Interviewer: The target is the TIGR01244 family phosphatase from Reinekea, possibly one domain of the full protein.

Target sequence: MSWTQIADNYFVSPQITLADVEEASRQGFDTIICNRPDAEDPGQPTFEEISAAATRAGMACIHIPMVNINISSAQVEALKPIVAEDKKVLAYCRSGRRSAVLFEATTQG

Starting binder, a nanobody: EVQLVESGGGVVQPGGSLRLSCVASRISVSSNNMAWYRQTPGNQRDWLATILSDGETGYADSVKGRFTVSRDNAKNTVYLQMNSLRPEDTALYYCRDLTRRYWGQGTLVTVSS

Structures and outcomes here are all computed, not measured: each change in binding reflects how a structure prediction model scores the interface of that variant. Residues are numbered sequentially along each chain. The first candidate is L52M + T57V, both in the binder's CDR2. What do these substitutions do?

Designer: The candidate ranks better than the starting design and becomes the running best. L52 rests against the target's loop residue I69 and nothing else. M52 keeps that contact and also reaches R97 and V101 on a neighbouring helix. T57 only grazes I69, and V57 grazes I69 and N70. Nearby, the binder's unchanged E56 gains a salt bridge with the target's R97. A plausible reason is that methionine's long, flexible, greasy side chain covers more of this mixed surface, but the two substitutions arrive together, so the credit can't be divided.

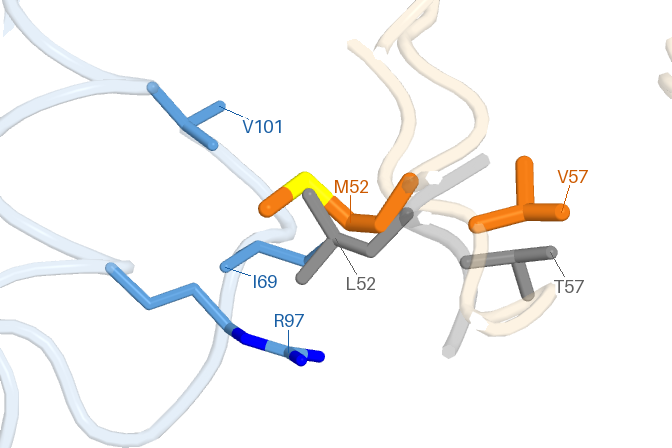
L52M + T57V on the binder, with the old side chains in gray, the new ones in orange and target residues I69, R97 and V101 in blue. These views use one predicted model apiece and draw its polar contacts as dashes; the text counts only contacts that most of the models share.

Interviewer: So M52 and V57 are carried forward. Next is M52I, another hydrophobic side chain at the same CDR2 position. Does the residue's shape matter?

Designer: Apparently a great deal: predicted affinity is far lower, and M52 stays. In the running best, M52 lies against the target's I69, R97 and V101. For I52 the model offers no pose it trusts, so there are no new contacts to compare. Isoleucine is just as greasy, but it is shorter and branched close to the backbone, so it probably can't stretch across the three residues as methionine does.

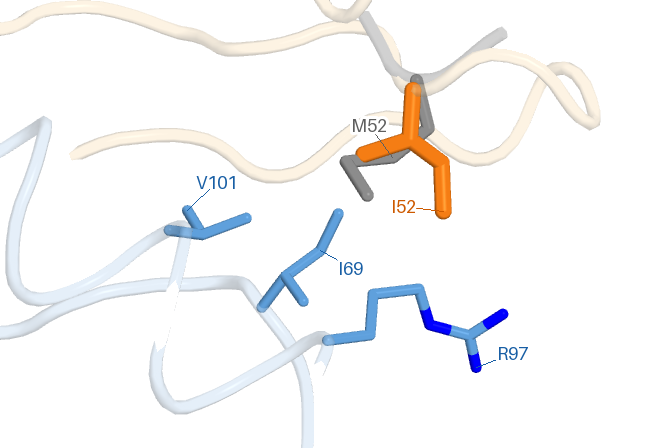
M52I on the binder, with target residues I69, R97 and V101.

Interviewer: The next candidate is Y59W + L98V. Y59 is at the end of CDR2, and L98 is in CDR3. What are they doing before the change, and what happens after it?

Designer: The modelled interface deteriorates severely, so neither substitution is kept. Y59 works through its backbone, which hydrogen-bonds to the target's N70 and pairs with the backbone of I71. L98 sits against E104 on the target's helix. With W59 and V98 in place, the prediction no longer settles on a reliable pose. Tryptophan is bulkier than tyrosine and may disturb that close backbone pairing, but L98V changes at the same time, so the cause stays open.

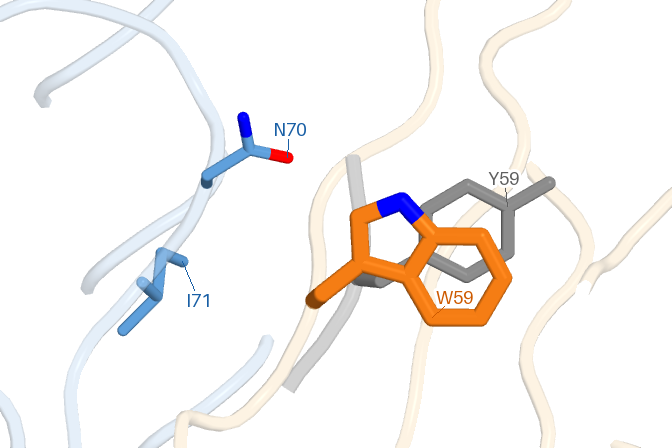
Y59W on the binder, with target residues N70 and I71.

Interviewer: Now M52E + D54Q, both in CDR2. One adds a negative charge and the other removes one, close to the target's R97. Does the trade work?

Designer: No, this candidate scores far below the running best. Before the change, M52 covers I69, R97 and V101, while D54 forms a salt bridge with R97. Afterwards the model has no trustworthy placement for either E52 or Q54. The likely trouble is that glutamate puts a charge where the target offers the greasy I69 and V101, while glutamine is neutral and can't replace aspartate's ionic pairing. The pair doesn't show which loss weighs more.

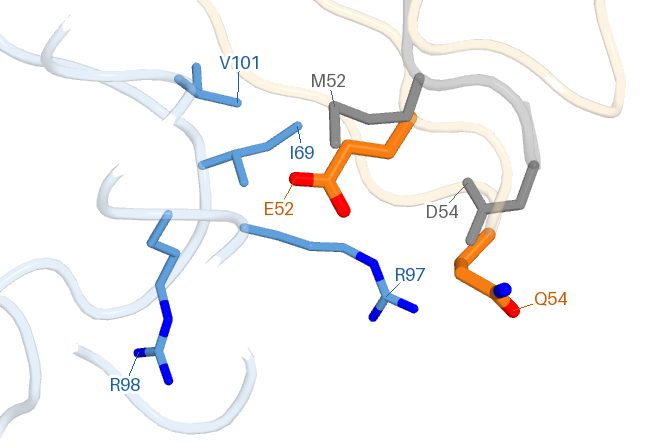
M52E + D54Q on the binder, with target residues I69, R97, R98 and V101.

Interviewer: G58V changes a single CDR2 residue that has no side chain to speak of. What does G58 contribute, and does valine add useful contact?

Designer: Valine is predicted to be strongly damaging here, and G58 is retained. The glycine only just meets the target's I69 and N70, so little direct contact is at stake. Yet with V58 the model loses confidence in the whole arrangement. My inference is about size: the binder runs close to the target's loop here, and valine adds bulk where glycine has none.

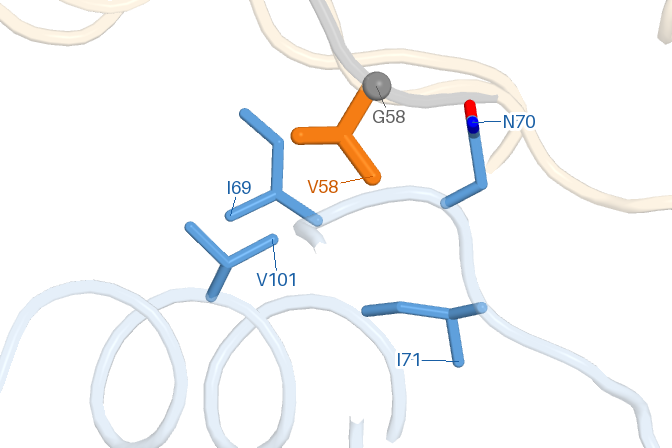
G58V on the binder, laid onto the earlier design's pose, with target residues I69, N70, I71 and V101.

Interviewer: Back to CDR3 with L98N, a polar side chain in place of a greasy one. What does E104 on the target make of it?

Designer: The candidate ranks better, and N98 joins the running best. The contact list hardly moves: L98 sits against E104, and so does N98. What changes is the character of the contact. Asparagine is polar, so it is probably a more comfortable neighbour for a charged glutamate than leucine is. No new hydrogen bond is listed, so that remains an inference. Because this is a single substitution, the gain does belong to position 98.

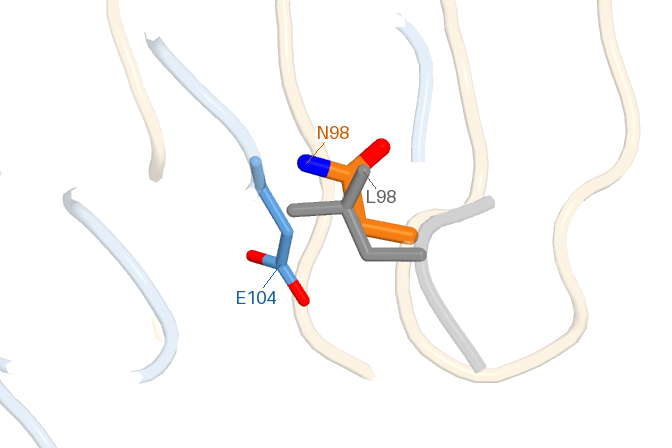
L98N on the binder, with target residue E104.

Interviewer: The next candidate stays in CDR3 with R96N + R101I, which removes two positive charges. What are those arginines holding?

Designer: Predicted affinity falls a long way, and both arginines stay. In the running best, the side chain of R96 hydrogen-bonds to the backbone of the target's Q108, while R101 only lightly meets I6 and G109. In the variant, neither N96 nor I101 holds a lasting contact, and the binder is modelled in a different position on the target. Asparagine is shorter than arginine and isoleucine can't form polar side-chain contacts, so losing anchorage at this edge is a reasonable explanation. The two effects can't be told apart.

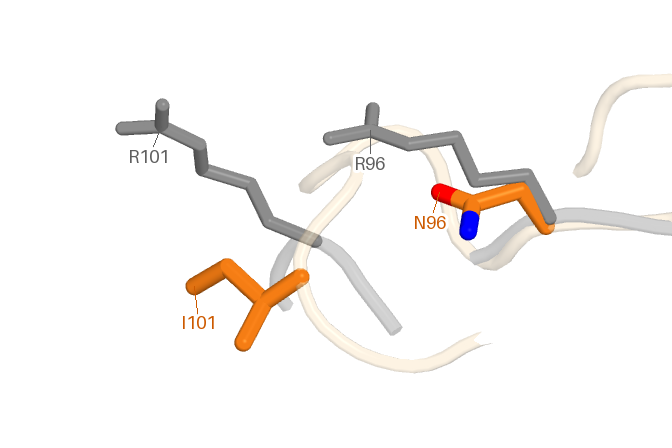
R96N + R101I on the binder, with the old binder laid onto the new pose and no target residue close enough to be drawn.

Interviewer: D54S + Y59T shortens two CDR2 side chains. Can the loop manage with smaller residues?

Designer: The model says it can't: this candidate ranks far worse. D54 brings the salt bridge to the target's R97, and Y59 brings the backbone hydrogen bonds to N70 and I71. With S54 and T59, no dependable pose comes out. Serine has no charge to offer R97, which is a likely part of the problem. The listed contacts of Y59 run through its backbone, so they don't say directly why threonine should fail.

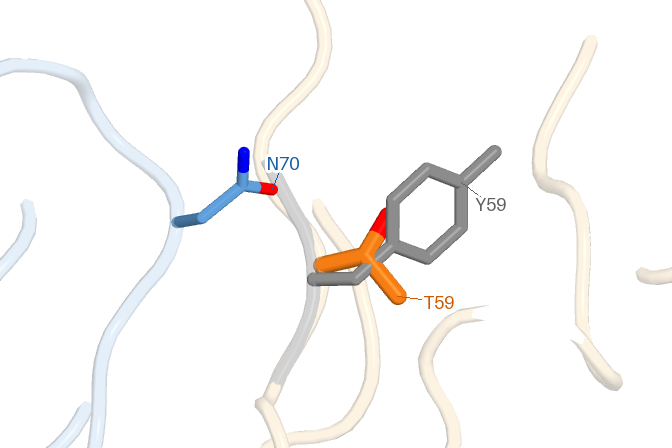
Y59T on the binder, laid onto the earlier design's pose, with target residue N70.

Interviewer: Then D54G + Y59F. Phenylalanine keeps the aromatic ring and loses only the hydroxyl. Is that gentle enough?

Designer: Not in this combination, which scores far below the running best. The contacts at risk are the same, D54 with R97 and the backbone of Y59 with N70 and I71, and again the model can't place the variant with confidence. Glycine removes the aspartate's charge altogether, which probably hurts. Whether phenylalanine alone would be tolerated is unknown, since it is never separated from the change at 54.

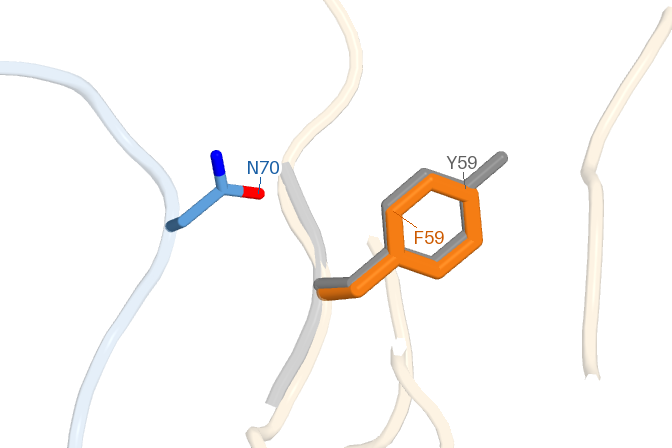
Y59F on the binder, laid onto the earlier design's pose, with target residue N70.

Interviewer: D54N + Y59P keeps roughly the size of the aspartate but brings a proline into the stretch that pairs with the target. What follows?

Designer: The modelled interface deteriorates heavily once more, and nothing is carried forward. N54 and P59 have no reliable modelled position to set against the old salt bridge with R97 and the backbone bonds to N70 and I71. Asparagine resembles aspartate in size but is neutral, and proline restricts the backbone. Either could be responsible.

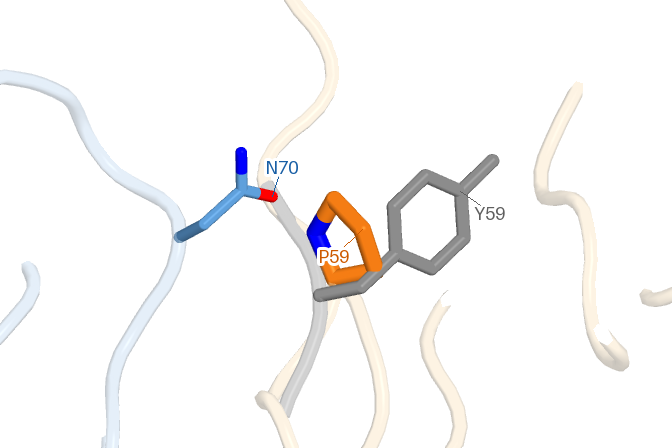
Y59P on the binder, laid onto the earlier design's pose, with target residue N70.

Interviewer: Y59P on its own should help separate them. With D54 left intact, how does proline do?

Designer: It is predicted to be very damaging by itself. D54 is still there to meet R97, yet the model finds no convincing pose. So proline at 59 is enough to spoil the prediction, whatever D54N does. That fits the role of this position, whose bonds to N70 and I71 depend on the binder's backbone: proline's rigid ring probably disrupts them.

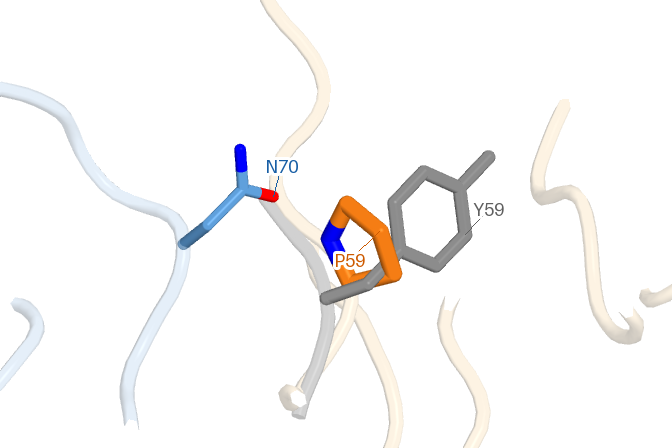
Y59P alone on the binder, laid onto the earlier design's pose, with target residue N70.

Interviewer: R100N + R101K returns to CDR3. This time position 101 keeps its positive charge. Does that make a difference?

Designer: The candidate scores above the running best, so N100 and K101 are both adopted. R101 has only a slight contact with the target's I6 and G109, whereas the side chain of K101 hydrogen-bonds to the backbone of I6. Position 100 has no lasting contact with the target before or after. Lysine keeps the charge and can still hydrogen-bond, so the new bond is the visible candidate for the gain, though R100N may contribute in a way the contacts don't show.

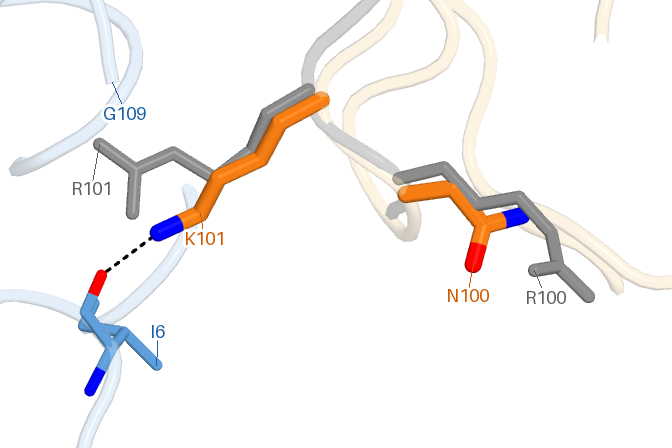
R100N + R101K on the binder, with target residues I6 and G109.

Interviewer: T50V is a single CDR2 change from a small polar residue to a greasy one of similar size. What does it face?

Designer: It faces a greasy patch, and the substitution is predicted to be advantageous, so V50 is kept. T50 lightly touches the target's V101, while V50 lightly touches both V101 and I69. The contacts are modest in each case, but valine is a more natural partner for valine and isoleucine than threonine is, which probably explains the improvement.

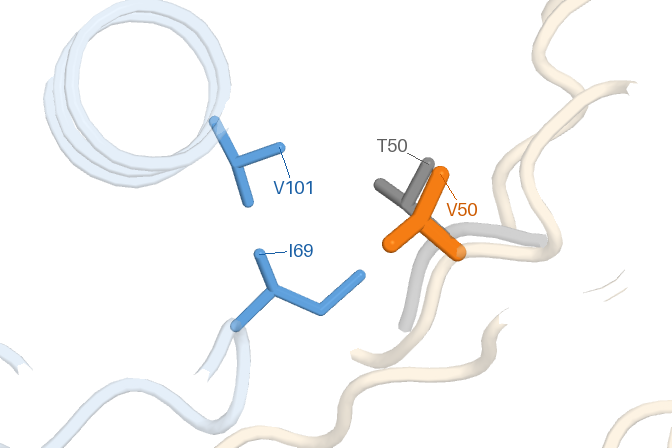
T50V on the binder, with target residues I69 and V101.

Interviewer: D54E keeps the negative charge and lengthens the side chain slightly. Surely R97 still has its partner?

Designer: It does, and yet the candidate ranks far worse. E54 retains the salt bridge with R97 and even lies against it more broadly than D54 does. On contacts alone this should look acceptable, so they don't explain the result. The useful point is that a listed salt bridge doesn't guarantee a good prediction, and the extra length isn't welcome here.

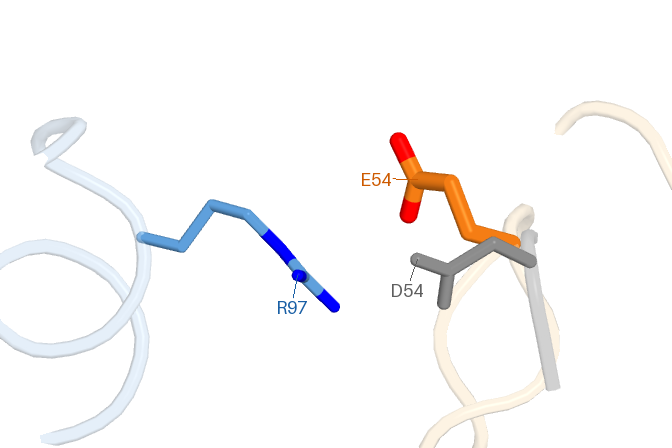
D54E on the binder, with target residue R97.

Interviewer: D54S now appears without any partner substitution. What does serine do alone?

Designer: Predicted affinity is far lower, so D54 remains. S54 keeps no lasting contact with the target, and the salt bridge to R97 goes with it. Elsewhere, the binder's R96 picks up a salt bridge with the target's E104, but that doesn't rescue the candidate. Serine is short and uncharged, so it can't pair with the arginine as aspartate does.

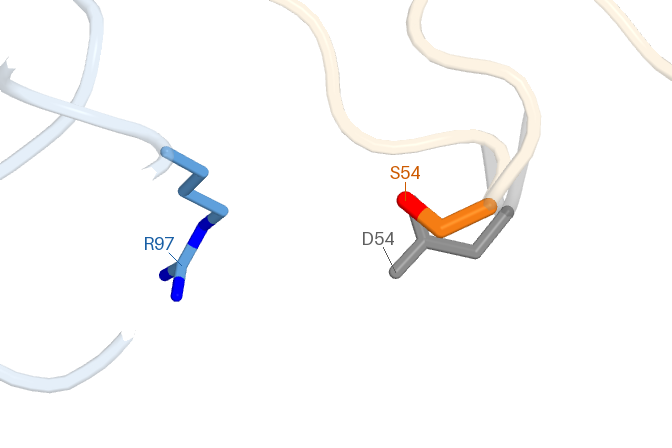
D54S on the binder, with target residue R97.

Interviewer: E56A tests the other acid beside R97. With D54 still present, is E56 dispensable?

Designer: The model says not: the candidate scores far below the running best. E56 rests against the target's I69 and forms a salt bridge with R97, while A56 just grazes both. Other contacts shift too. Y37 swaps its hydrogen bond to the backbone of E104 for packing on Q108, R45 moves from Q108 to G109, and R96 now bonds to Q108's side chain instead of its backbone. Alanine's lack of charge and reach is the likeliest cause.

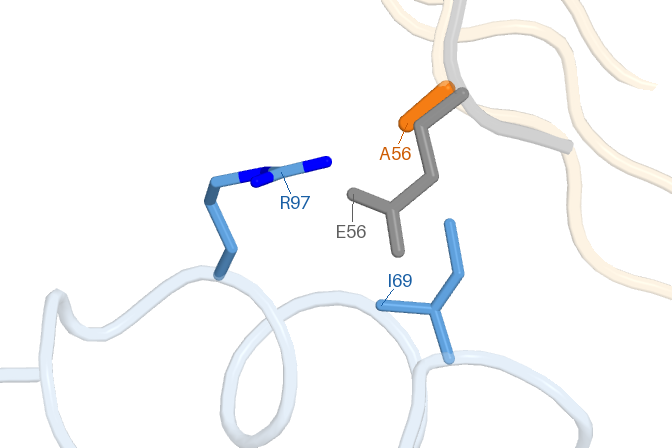
E56A on the binder, with target residues I69 and R97.

Interviewer: And D54N + E56D, which removes one negative charge and shortens the side chain carrying the other?

Designer: It is predicted to be severely damaging, and the running best stands. Both original residues form salt bridges with R97, and E56 also covers I69. The model has no firm pose for N54 and D56. Losing a charge at 54 probably matters, since serine alone fails there too, but the effect of the shorter acid at 56 can't be isolated.

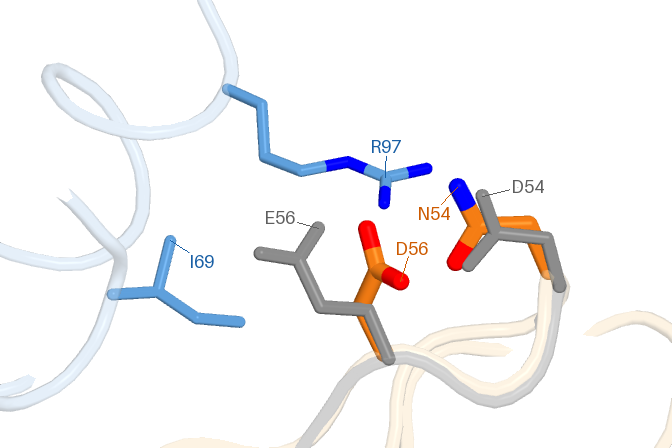
D54N + E56D on the binder, laid onto the earlier design's pose, with target residues I69 and R97.

Interviewer: That is the last candidate. Which design finishes as the overall best?

Designer: It is the running best after T50V, which carries T50V + L52M + T57V + L98N + R100N + R101K. It is predicted to bind far better than the starting design, and its modelled interface is confident. Whether it really binds is unknown.

Final binder: EVQLVESGGGVVQPGGSLRLSCVASRISVSSNNMAWYRQTPGNQRDWLAVIMSDGEVGYADSVKGRFTVSRDNAKNTVYLQMNSLRPEDTALYYCRDNTNKYWGQGTLVTVSS

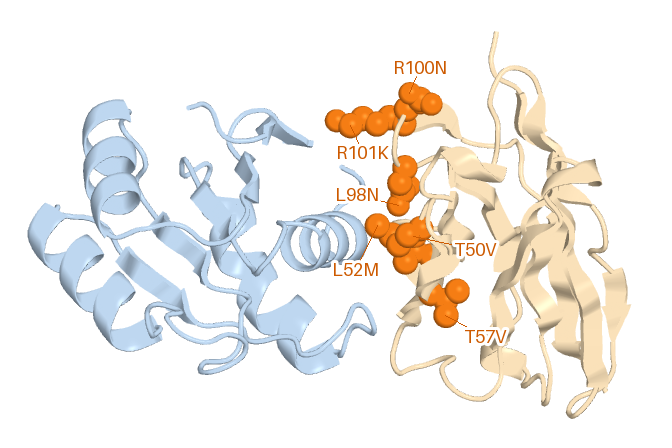
The whole final complex, with the target in pale blue, the binder in pale orange and the side chains that differ from the start as orange spheres.

Interviewer: What, then, does this target want from a binder?

Designer: The predictions favor a CDR2 that combines greasy contact with negative charge. At 52, a long, flexible hydrophobic residue suits I69, R97 and V101. Methionine does best, isoleucine fails, and glutamate fails alongside another change. At 50, a small greasy residue such as valine suits I69 and V101.

The target's R97 wants acids at 54 and 56. Aspartate is the one to keep at 54: serine and the longer glutamate each fail alone, and the neutral glutamine, glycine and asparagine fail only in combinations. At 56, glutamate is favored and alanine is not, while aspartate is untested by itself.

Position 58 is best left as glycine, since valine fails. Y59 is best left alone as well, because its backbone holds N70 and I71. Proline there is harmful by itself. Tryptophan, threonine and phenylalanine appear only in failing pairs, so the case against them is weaker.

In CDR3, a polar asparagine at 98 suits E104 better than leucine. A positively charged residue at 101 is favored, with lysine reaching the backbone of I6, although its gain is shared with R100N. R96 is worth keeping for its hydrogen bond to the backbone of Q108, but the evidence comes from a pair. In the framework, W47 covers I71, V101 and A105, and Y37 hydrogen-bonds to the backbone of E104. Neither is varied, so leaving them alone is caution, not a tested rule.

What to avoid is bulk at 58, a rigid backbone at 59, and the loss of negative charge facing R97.